An arginine on a strand of methionine–tRNA ligase from Nitrososphaeria sits between two lysine-bearing positions nearby and faces a pair of aspartates on a 114-residue nanobody. That nanobody is the starting design. Every structure and every change in binding described here is computed, and none is measured.

Target sequence: MSKEVPFEEFSRLDIRIGKIVDAQQIAGSKKLIKLTIDIGGVMKTSVAGIGDNYKPDQLSSKLVAIVTNLKPRKVFGIESEVMILAALDGPNVSILQPDKQVSAGSKVT

Starting nanobody: QVQLVESGGGLVQVGGSLRLSCVVSGSGFLFSVIGWYRQAPGKRREMVADIDPMGVADYAGSVKGRFTISRDNAKKTSYLQMNNVKPEDTGVYYCRLELFDSYWGQGTQVTVSS

Modelled complex:
């Protein structure tokens, strides 16, 4: 069990809803998908390890929760600028989506 | 407070294998990128491998195919499996935890001998 986290630490994360506008499988990897995500008019790249559970054509236009303010990281030569949030349940990986339709860029709290 | 402790370093022959461990205490492990870096005498500290919370790993070109990074979230531990080591792999290996700030371990020496 993880230790309790003060609210101030949680509130340092910038979590938003993004809209996946493009998804491409990364050459040389079965698991990595390059996502282009609209965050209310700003496009950001995410490299996500969801290819065992998603094909690229299933992802276009989906909304997803993302963390926008982690330091960018290179993966397979691609700068990954944001991290998508997903539920991990053994071999099952499920991206987190809003229950009701909201705009890209909407803040998550 | 966050503390990182590396272990598993030592003397290894060219072509041999070592497994390094980094145990993290404190908060932050589950949401952090965990990285392994190395520094040879007179050189800058360089990235070797890192792995994000989802298990997505990346490698420096010089170690790709020979080294494997992993993480065990239940044990708050990252491993660096070093195979087919070369003299160029000699150095002090540091574990890094990255979320908002960077935290570093004290390092563990790896020496590759012929």
């Amino acid at each position: 069990m993880s230790k309790e986290v003060p609210f101030e630490e949680f509130s340092r994360l910038d979590i938003r809803i993004g809209k996946i506008v493009d998804a491409q499988q990364i050459a040389g990897s079965k698991k990595l998908i390059k996502l282009t995500i609209d965050i209310g008019g700003v496009m950001k790249t995410s490299v996500a390890g969801i290819g065992d559970n998603y094909k690229p054509d299933q992802l276009s236009s989906k909304l997803v929760a993302i963390v926008t303010n982690l330091k960018p990281r290179k993966v397979f030569g691609i700068e990954s600028e944001v991290m998508i949030l997903a539920a991990l349940d053994g071999p099952n990986v499920s991206i987190l989506q809003p229950d009701k339709q909201v705009s890209a860029g909407s803040k998550v709290t | 407070q966050v503390q990182l402790v590396e272990s598993g370093g030592g003397l290894v022959q060219v072509g041999g294998s070592l497994r390094l461990s980094c145990v993290v205490s404190g908060s932050g492990f589950l949401f952090s990128v965990i990285g392994w870096y190395r520094q040879a005498p007179g050189k800058r500290r360089e990235m070797v491998a890192d792995i994000d919370p989802m298990g997505v790993a990346d490698y420096a070109g010089s170690v790709k195919g020979r080294f494997t990074i992993s993480r065990d979230n239940a044990k708050k531990t990252s491993y660096l499996q070093m195979n087919n080591v070369k003299p160029e792999d000699t150095g002090v290996y540091y574990c890094r935890l990255e979320l908002f700030d960077s935290y570093w371990g004290q390092g563990t020496q790896v020496t590759v001998s012929s």

Numbering runs sequentially along each chain and follows no antibody scheme. The arginine is the target's Arg73, which forms salt bridges with the binder's CDR2 residues Asp50 and Asp52. CDR3 lies against the target's Lys71, Arg12 and Leu13. All mutations are in the binder, and each variant is compared with the template, the best design so far.

## Variant 1: positions 28 and 99

Leucine goes in place of Gly28 in CDR1, and asparagine in place of Leu99 in CDR3. The glycine has no lasting contact, and Leu99 only grazes the target's Leu70. Predicted binding verdict: improved, and both mutations enter the template.

Leu28 brushes the target's Glu9, and Asn99 its Leu70 and Lys71. The binder's Phe31 now packs on the target's Leu13 and Val67, while some CDR2 packing is lost. Better seating of CDR1 may be responsible, though neither mutation can be credited alone.

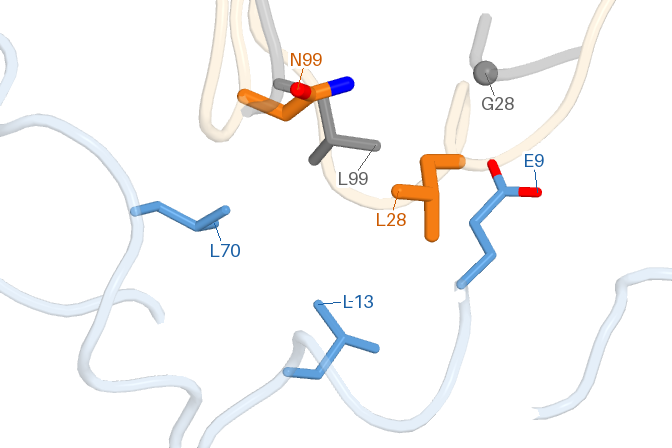
Leucine in place of Gly28 and asparagine in place of Leu99 near the target's Glu9, Leu13 and Leu70, with old side chains gray, new ones orange and target residues blue. Here and below, any dashes link polar atoms that lie close in one sampled model; the discussion ignores those that don't recur across predictions.

## Variant 2: positions 27 and 100

Lysine goes in place of Ser27, which hydrogen-bonds to the target's Glu9, and tryptophan in place of Phe100, which packs on its Arg12, Leu13, Asn69 and Leu70. The prediction amounts to a large setback.

The variant finds no reliable placement on the target. Tryptophan may be too bulky, or lysine too long to replace serine's hydrogen bond.

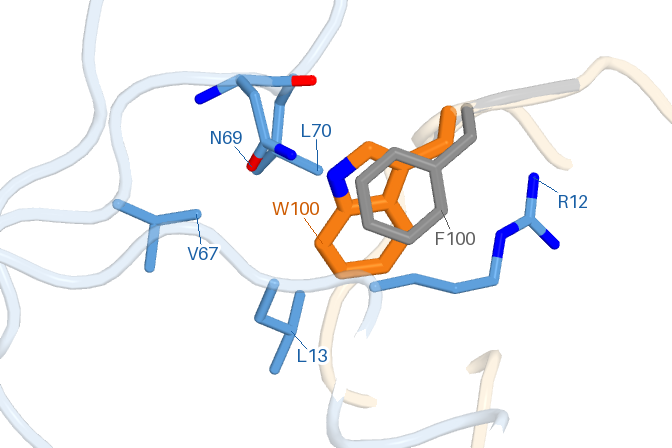
Tryptophan in place of Phe100, overlaid on the template's pose, with the target's Arg12, Leu13, Asn69 and Leu70.

## Variant 3: position 100

Leucine goes in place of Phe100, against the same four target residues. This variant gives a predicted affinity gain and becomes the template.

Leu100 keeps all those neighbours, although the binder's Glu98 loses its salt bridge to the target's Lys71. A smaller, more flexible hydrophobic side chain probably fits this spot better than a flat ring.

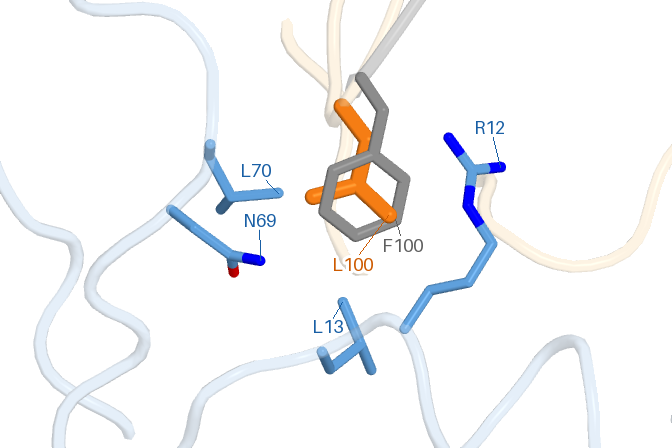
Leucine in place of Phe100 beside the target's Arg12, Leu13, Asn69 and Leu70.

## Variant 4: positions 28 and 31

In CDR1, tyrosine goes in place of Leu28, which brushes the target's Glu9, and isoleucine in place of Phe31, which rests on its Leu13, Val67 and Leu70. Against the template, the computed outcome is a heavy loss.

Tyr28 hydrogen-bonds to the Glu9 backbone, but Ile31 retains only Leu13. Isoleucine may be too short to cover the hydrophobic patch.

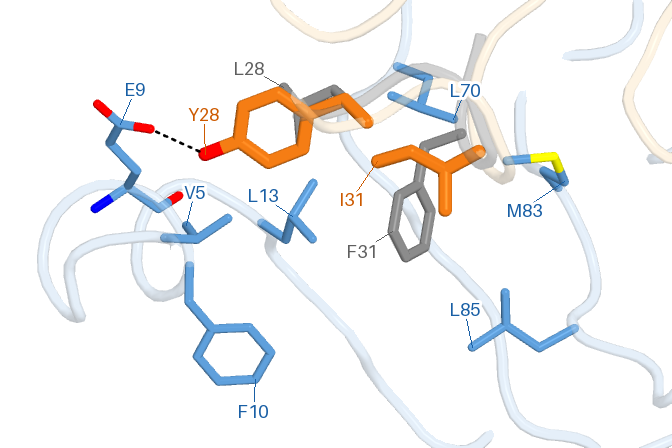
Tyrosine in place of Leu28 and isoleucine in place of Phe31, with the target's Glu9, Leu13 and Leu70.

## Variant 5: positions 98 and 102

In CDR3, aspartate goes in place of Glu98, which packs on the target's Lys71, and threonine in place of Ser102, which skims it. The variant is predicted to bind more strongly, and both mutations are kept.

The contacts are unchanged and do not explain the gain. A shorter acid and a branched threonine might steady the loop.

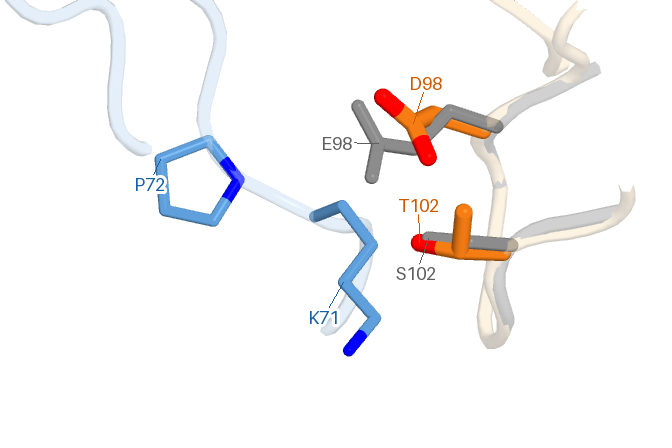
Aspartate in place of Glu98 and threonine in place of Ser102 near the target's Lys71 and Pro72.

## Variant 6: position 58

Asparagine goes in place of Asp58, a CDR2 residue that packs on the target's Val75 and hydrogen-bonds to its Phe76 backbone. Modelled affinity for the target: worsened.

Asn58 bonds to the target's Lys74 backbone instead and leaves Val75, while the binder's Asp50 loses its backbone hydrogen bond with Arg73. The amide seems to give up both charge and packing with too little in return.

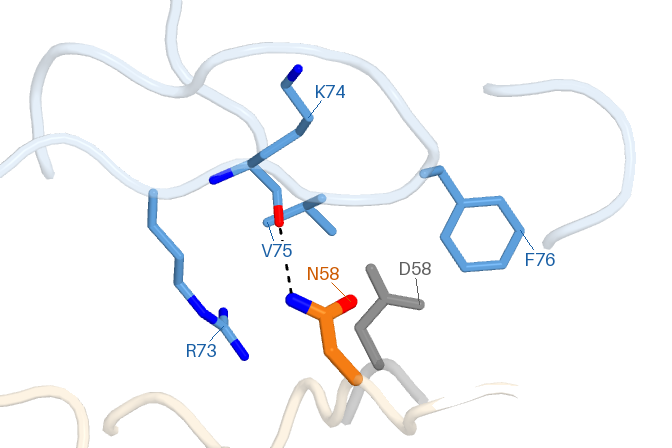
Asparagine in place of Asp58 along the target's Arg73, Lys74, Val75 and Phe76.

## Variant 7: positions 28 and 102

Glycine goes in place of Leu28, which by now packs on the target's Leu13, and serine in place of Thr102, which grazes its Lys71. Both restore starting residues. Predicted binding verdict: much worsened.

Ser102 still grazes Lys71, but Gly28 holds no contact. The binder's Phe31 also leaves the target's Val67, and Asp58 loses its bond to Phe76. Losing leucine's packing and loosening CDR1 is the likelier cause, though it is not isolated.

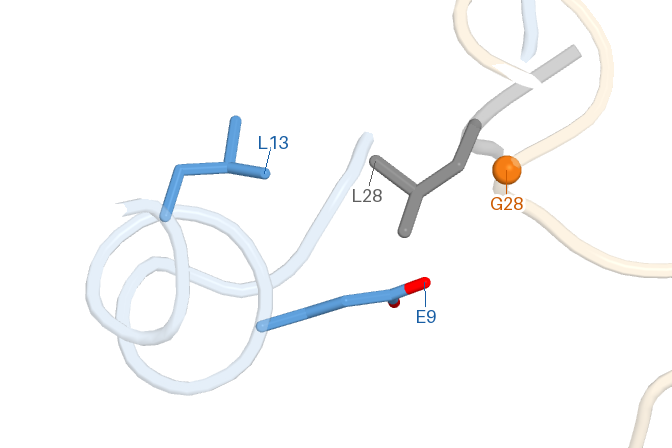
Glycine in place of Leu28 near the target's Glu9 and Leu13.

## Variant 8: positions 100 and 101

Lysine goes in place of Leu100, which sits among the target's Arg12, Leu13, Asn69 and Leu70, and glutamate in place of Asp101, which forms a salt bridge with Arg12. In sum, the pair is a major predicted setback.

No dependable complex emerges. Lysine plausibly brings a positive charge into a partly hydrophobic spot beside an arginine, and the longer acid may also disturb the bridge.

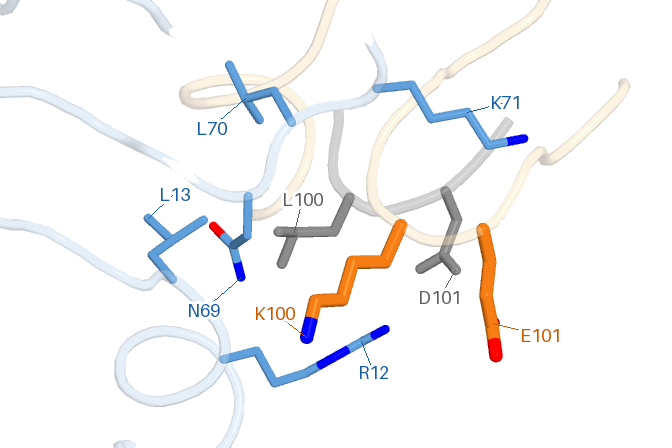
Lysine in place of Leu100 and glutamate in place of Asp101, with the target's Arg12, Leu13 and Leu70.

## Variant 9: positions 27 and 31

Histidine goes in place of Ser27, which touches the target's Val5 and bonds to Glu9. Isoleucine goes in place of Phe31, which covers the target's Leu13, Val67, Leu70 and Leu85. Predicted affinity shows a steep loss.

His27 preserves serine's contacts, whereas Ile31 reaches only Leu13 and Met83. The binder's Thr102 gains a hydrogen bond to Lys71, but Met54 and Asp58 shed contacts. Both variants carrying Ile31 fare badly, which suggests that the ring matters.

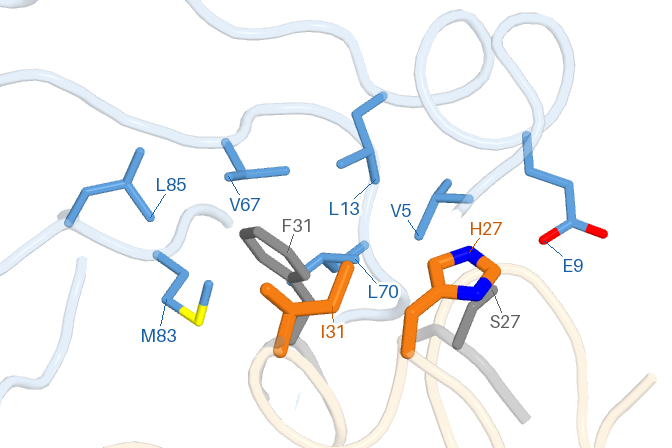
Histidine in place of Ser27 and isoleucine in place of Phe31, with the target's Val5, Glu9, Leu13 and Met83.

## Variant 10: positions 50 and 54

In CDR2, tryptophan goes in place of Asp50, which holds the target's Arg73 by a salt bridge and a backbone hydrogen bond. Leucine goes in place of Met54, which lies on the target's Gly49 and Ile50. Relative to the template, the modelled outcome is a large loss.

Trp50 packs on Arg73 and Val75, Leu54 shifts to the target's Leu88, and the binder's Val56 loses its backbone bond with Arg73. Packing probably cannot replace the polar grip on this arginine.

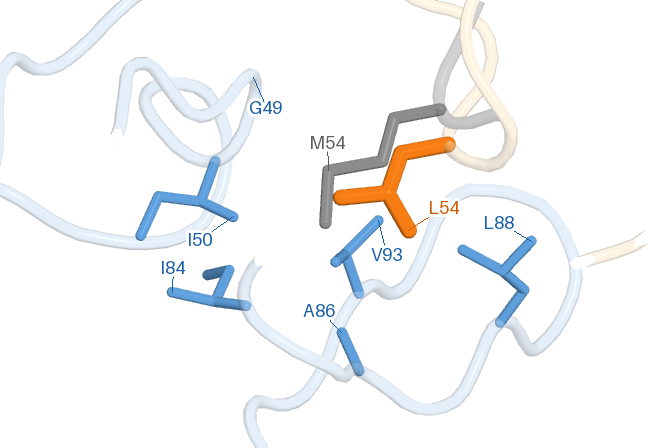
Leucine in place of Met54 among the target's Gly49, Ile50 and Leu88.

## Variant 11: positions 57 and 58

Aspartate goes in place of Ala57, which lightly touches the target's Arg73 and Phe76. Leucine goes in place of Asp58, with its Val75 packing and Phe76 backbone bond. The variant is expected to bind more strongly, and it becomes the template.

Leu58 gives up the hydrogen bond but packs on Arg73, Val75 and Phe76, while Asp57 only grazes Arg73. Leucine may suit this largely nonpolar surface while Asp57 preserves the loop's negative charge, but their shares are unresolved.

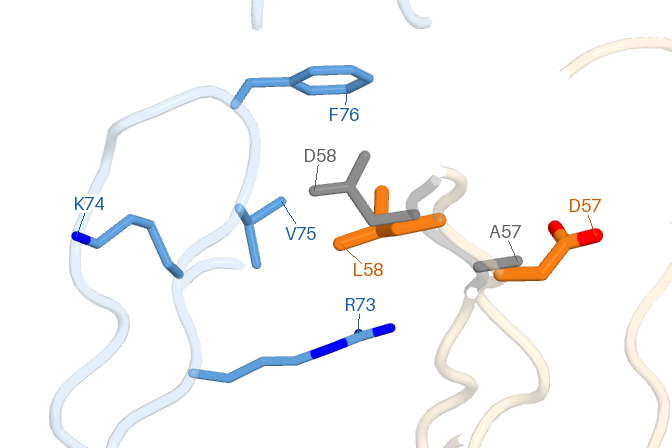
Aspartate in place of Ala57 and leucine in place of Asp58 along the target's Arg73, Val75 and Phe76.

## Variant 12: position 58

Tyrosine goes in place of Leu58, which lies across the target's Arg73, Val75 and Phe76. Computed affinity for the target: worsened.

Tyr58 keeps Val75 and Phe76 and restores a hydrogen bond to the Phe76 backbone, but no longer packs on Arg73. Leucine's close fit appears to be worth more than that bond.

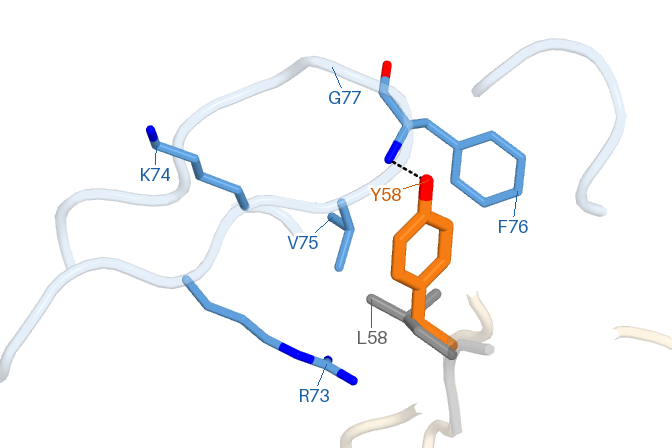
Tyrosine in place of Leu58 beside the target's Arg73, Val75 and Phe76.

## Variant 13: positions 100 and 102

Tryptophan goes in place of both Leu100, nestled by the target's Arg12, Leu13, Asn69 and Leu70, and Thr102, at the edge of its Lys71. Predicted binding verdict: sharply worsened.

The binder's position becomes uncertain, as it did with the earlier Trp100. Crowding at position 100 would fit both results, although each variant has a second mutation.

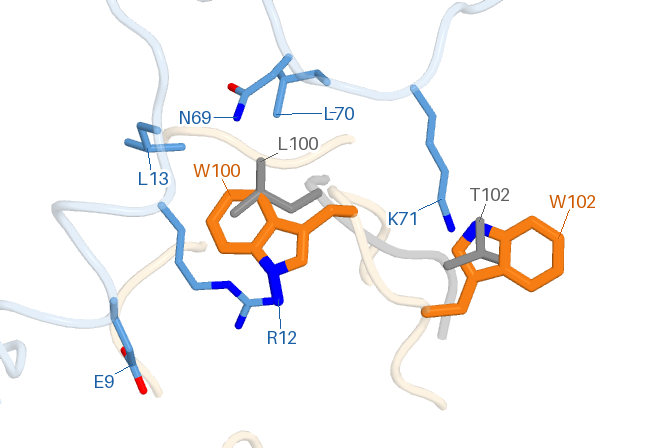
Tryptophan in place of Leu100 and Thr102, with the target's Arg12, Leu13, Leu70 and Lys71.

## Variant 14: positions 27 and 31

Phenylalanine goes in place of Ser27, the partner of the target's Val5 and Glu9, and glutamate in place of Phe31, on its Leu13, Val67, Leu70 and Leu85. The computed result is a severe setback.

No convincing binding arrangement is found. Burying a charge among hydrophobic residues is probably costly, and phenylalanine's side chain cannot hydrogen-bond to Glu9.

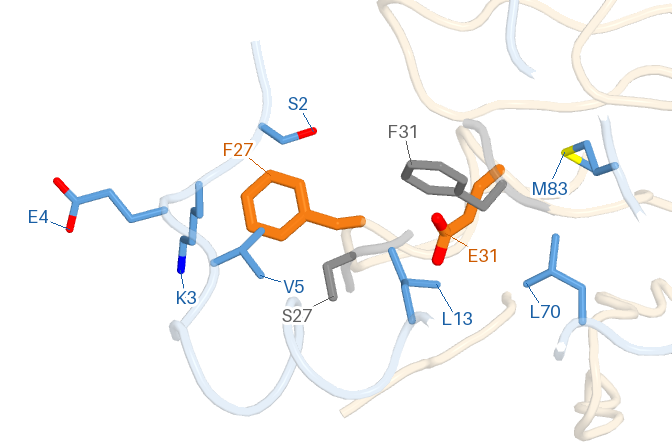
Phenylalanine in place of Ser27 and glutamate in place of Phe31, overlaid on the template's pose, with the target's Val5, Leu13 and Leu70.

## Variant 15: position 98

Tryptophan goes in place of Asp98, which packs on the target's Lys71. This variant gives a large loss in predicted affinity.

Trp98 still packs on Lys71, so the contacts leave the drop unexplained. A small acid may suit the positive surroundings even without a salt bridge, or the ring may distort CDR3.

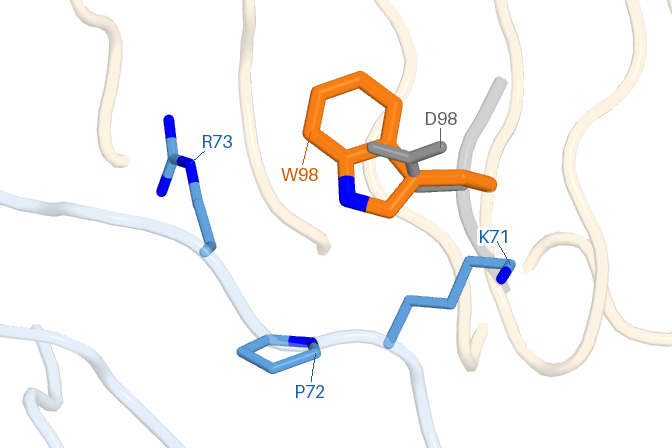
Tryptophan in place of Asp98 near the target's Lys71, Pro72 and Arg73.

## Variant 16: positions 33 and 56

Serine goes in place of Val33, a CDR1 residue packed on the target's Arg73. Glutamate goes in place of Val56, a CDR2 residue that packs on the target's Leu32 and has a backbone hydrogen bond with Arg73. Compared with the template, the predicted outcome is a substantial loss.

Glu56 keeps those contacts and adds the target's Gly49, but Ser33 scarcely reaches Arg73, and the binder's Asp50 loses its backbone bond there. The arginine may need nonpolar support, and glutamate may sit poorly against Leu32.

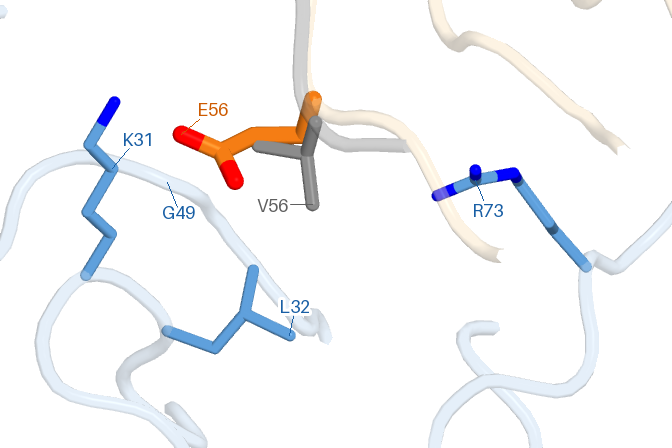
Glutamate in place of Val56 near the target's Leu32, Gly49 and Arg73.

## The overall best design

Variant 11 is the best, with a confidently modelled interface and far better predicted binding than the start. It carries Leu28, Asp57, Leu58, Asp98, Asn99, Leu100 and Thr102.

Final nanobody: QVQLVESGGGLVQVGGSLRLSCVVSGSLFLFSVIGWYRQAPGKRREMVADIDPMGVDLYAGSVKGRFTISRDNAKKTSYLQMNNVKPEDTGVYYCRLDNLDTYWGQGTQVTVSS

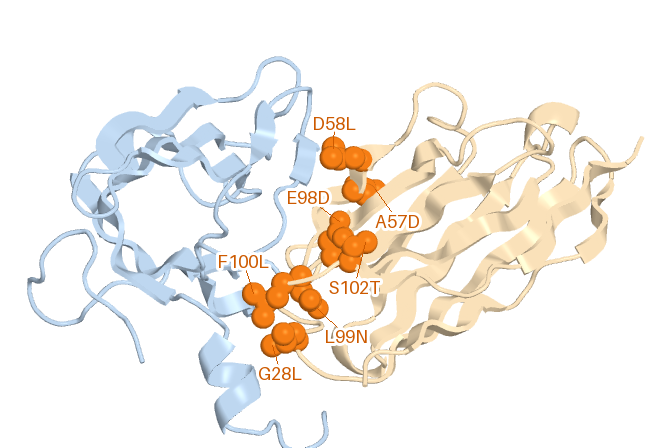
The final complex, with the target pale blue, the binder pale orange and side chains that differ from the start as orange spheres.

## What the target wants

Around the target's Arg73, the predictions favor acids at binder positions 50 and 52, flanked by nonpolar Val33 and Val56. Leucine at 58, kept together with Asp57, spans the target's Arg73, Val75 and Phe76.

On the target's hydrophobic patch, they favor phenylalanine at 31 over Leu13, Val67, Leu70 and Leu85, with leucines at 28 and 100 also meeting Leu13. At the rim, the binder's Ser27 bonds to the target's Glu9, Asp101 pairs with Arg12, and Asp98 and the Asn99 backbone engage Lys71.

Single mutations support leucine over phenylalanine at 100, aspartate over tryptophan at 98, and avoiding asparagine or tyrosine at 58. Paired mutations argue less directly against tryptophan at 50 or 100, charge at 31 or 100, and smaller side chains at 28, 31 or 33. Overall, the predictions favor acids near the target's basic residues and closely fitted hydrophobic side chains over extra bulk.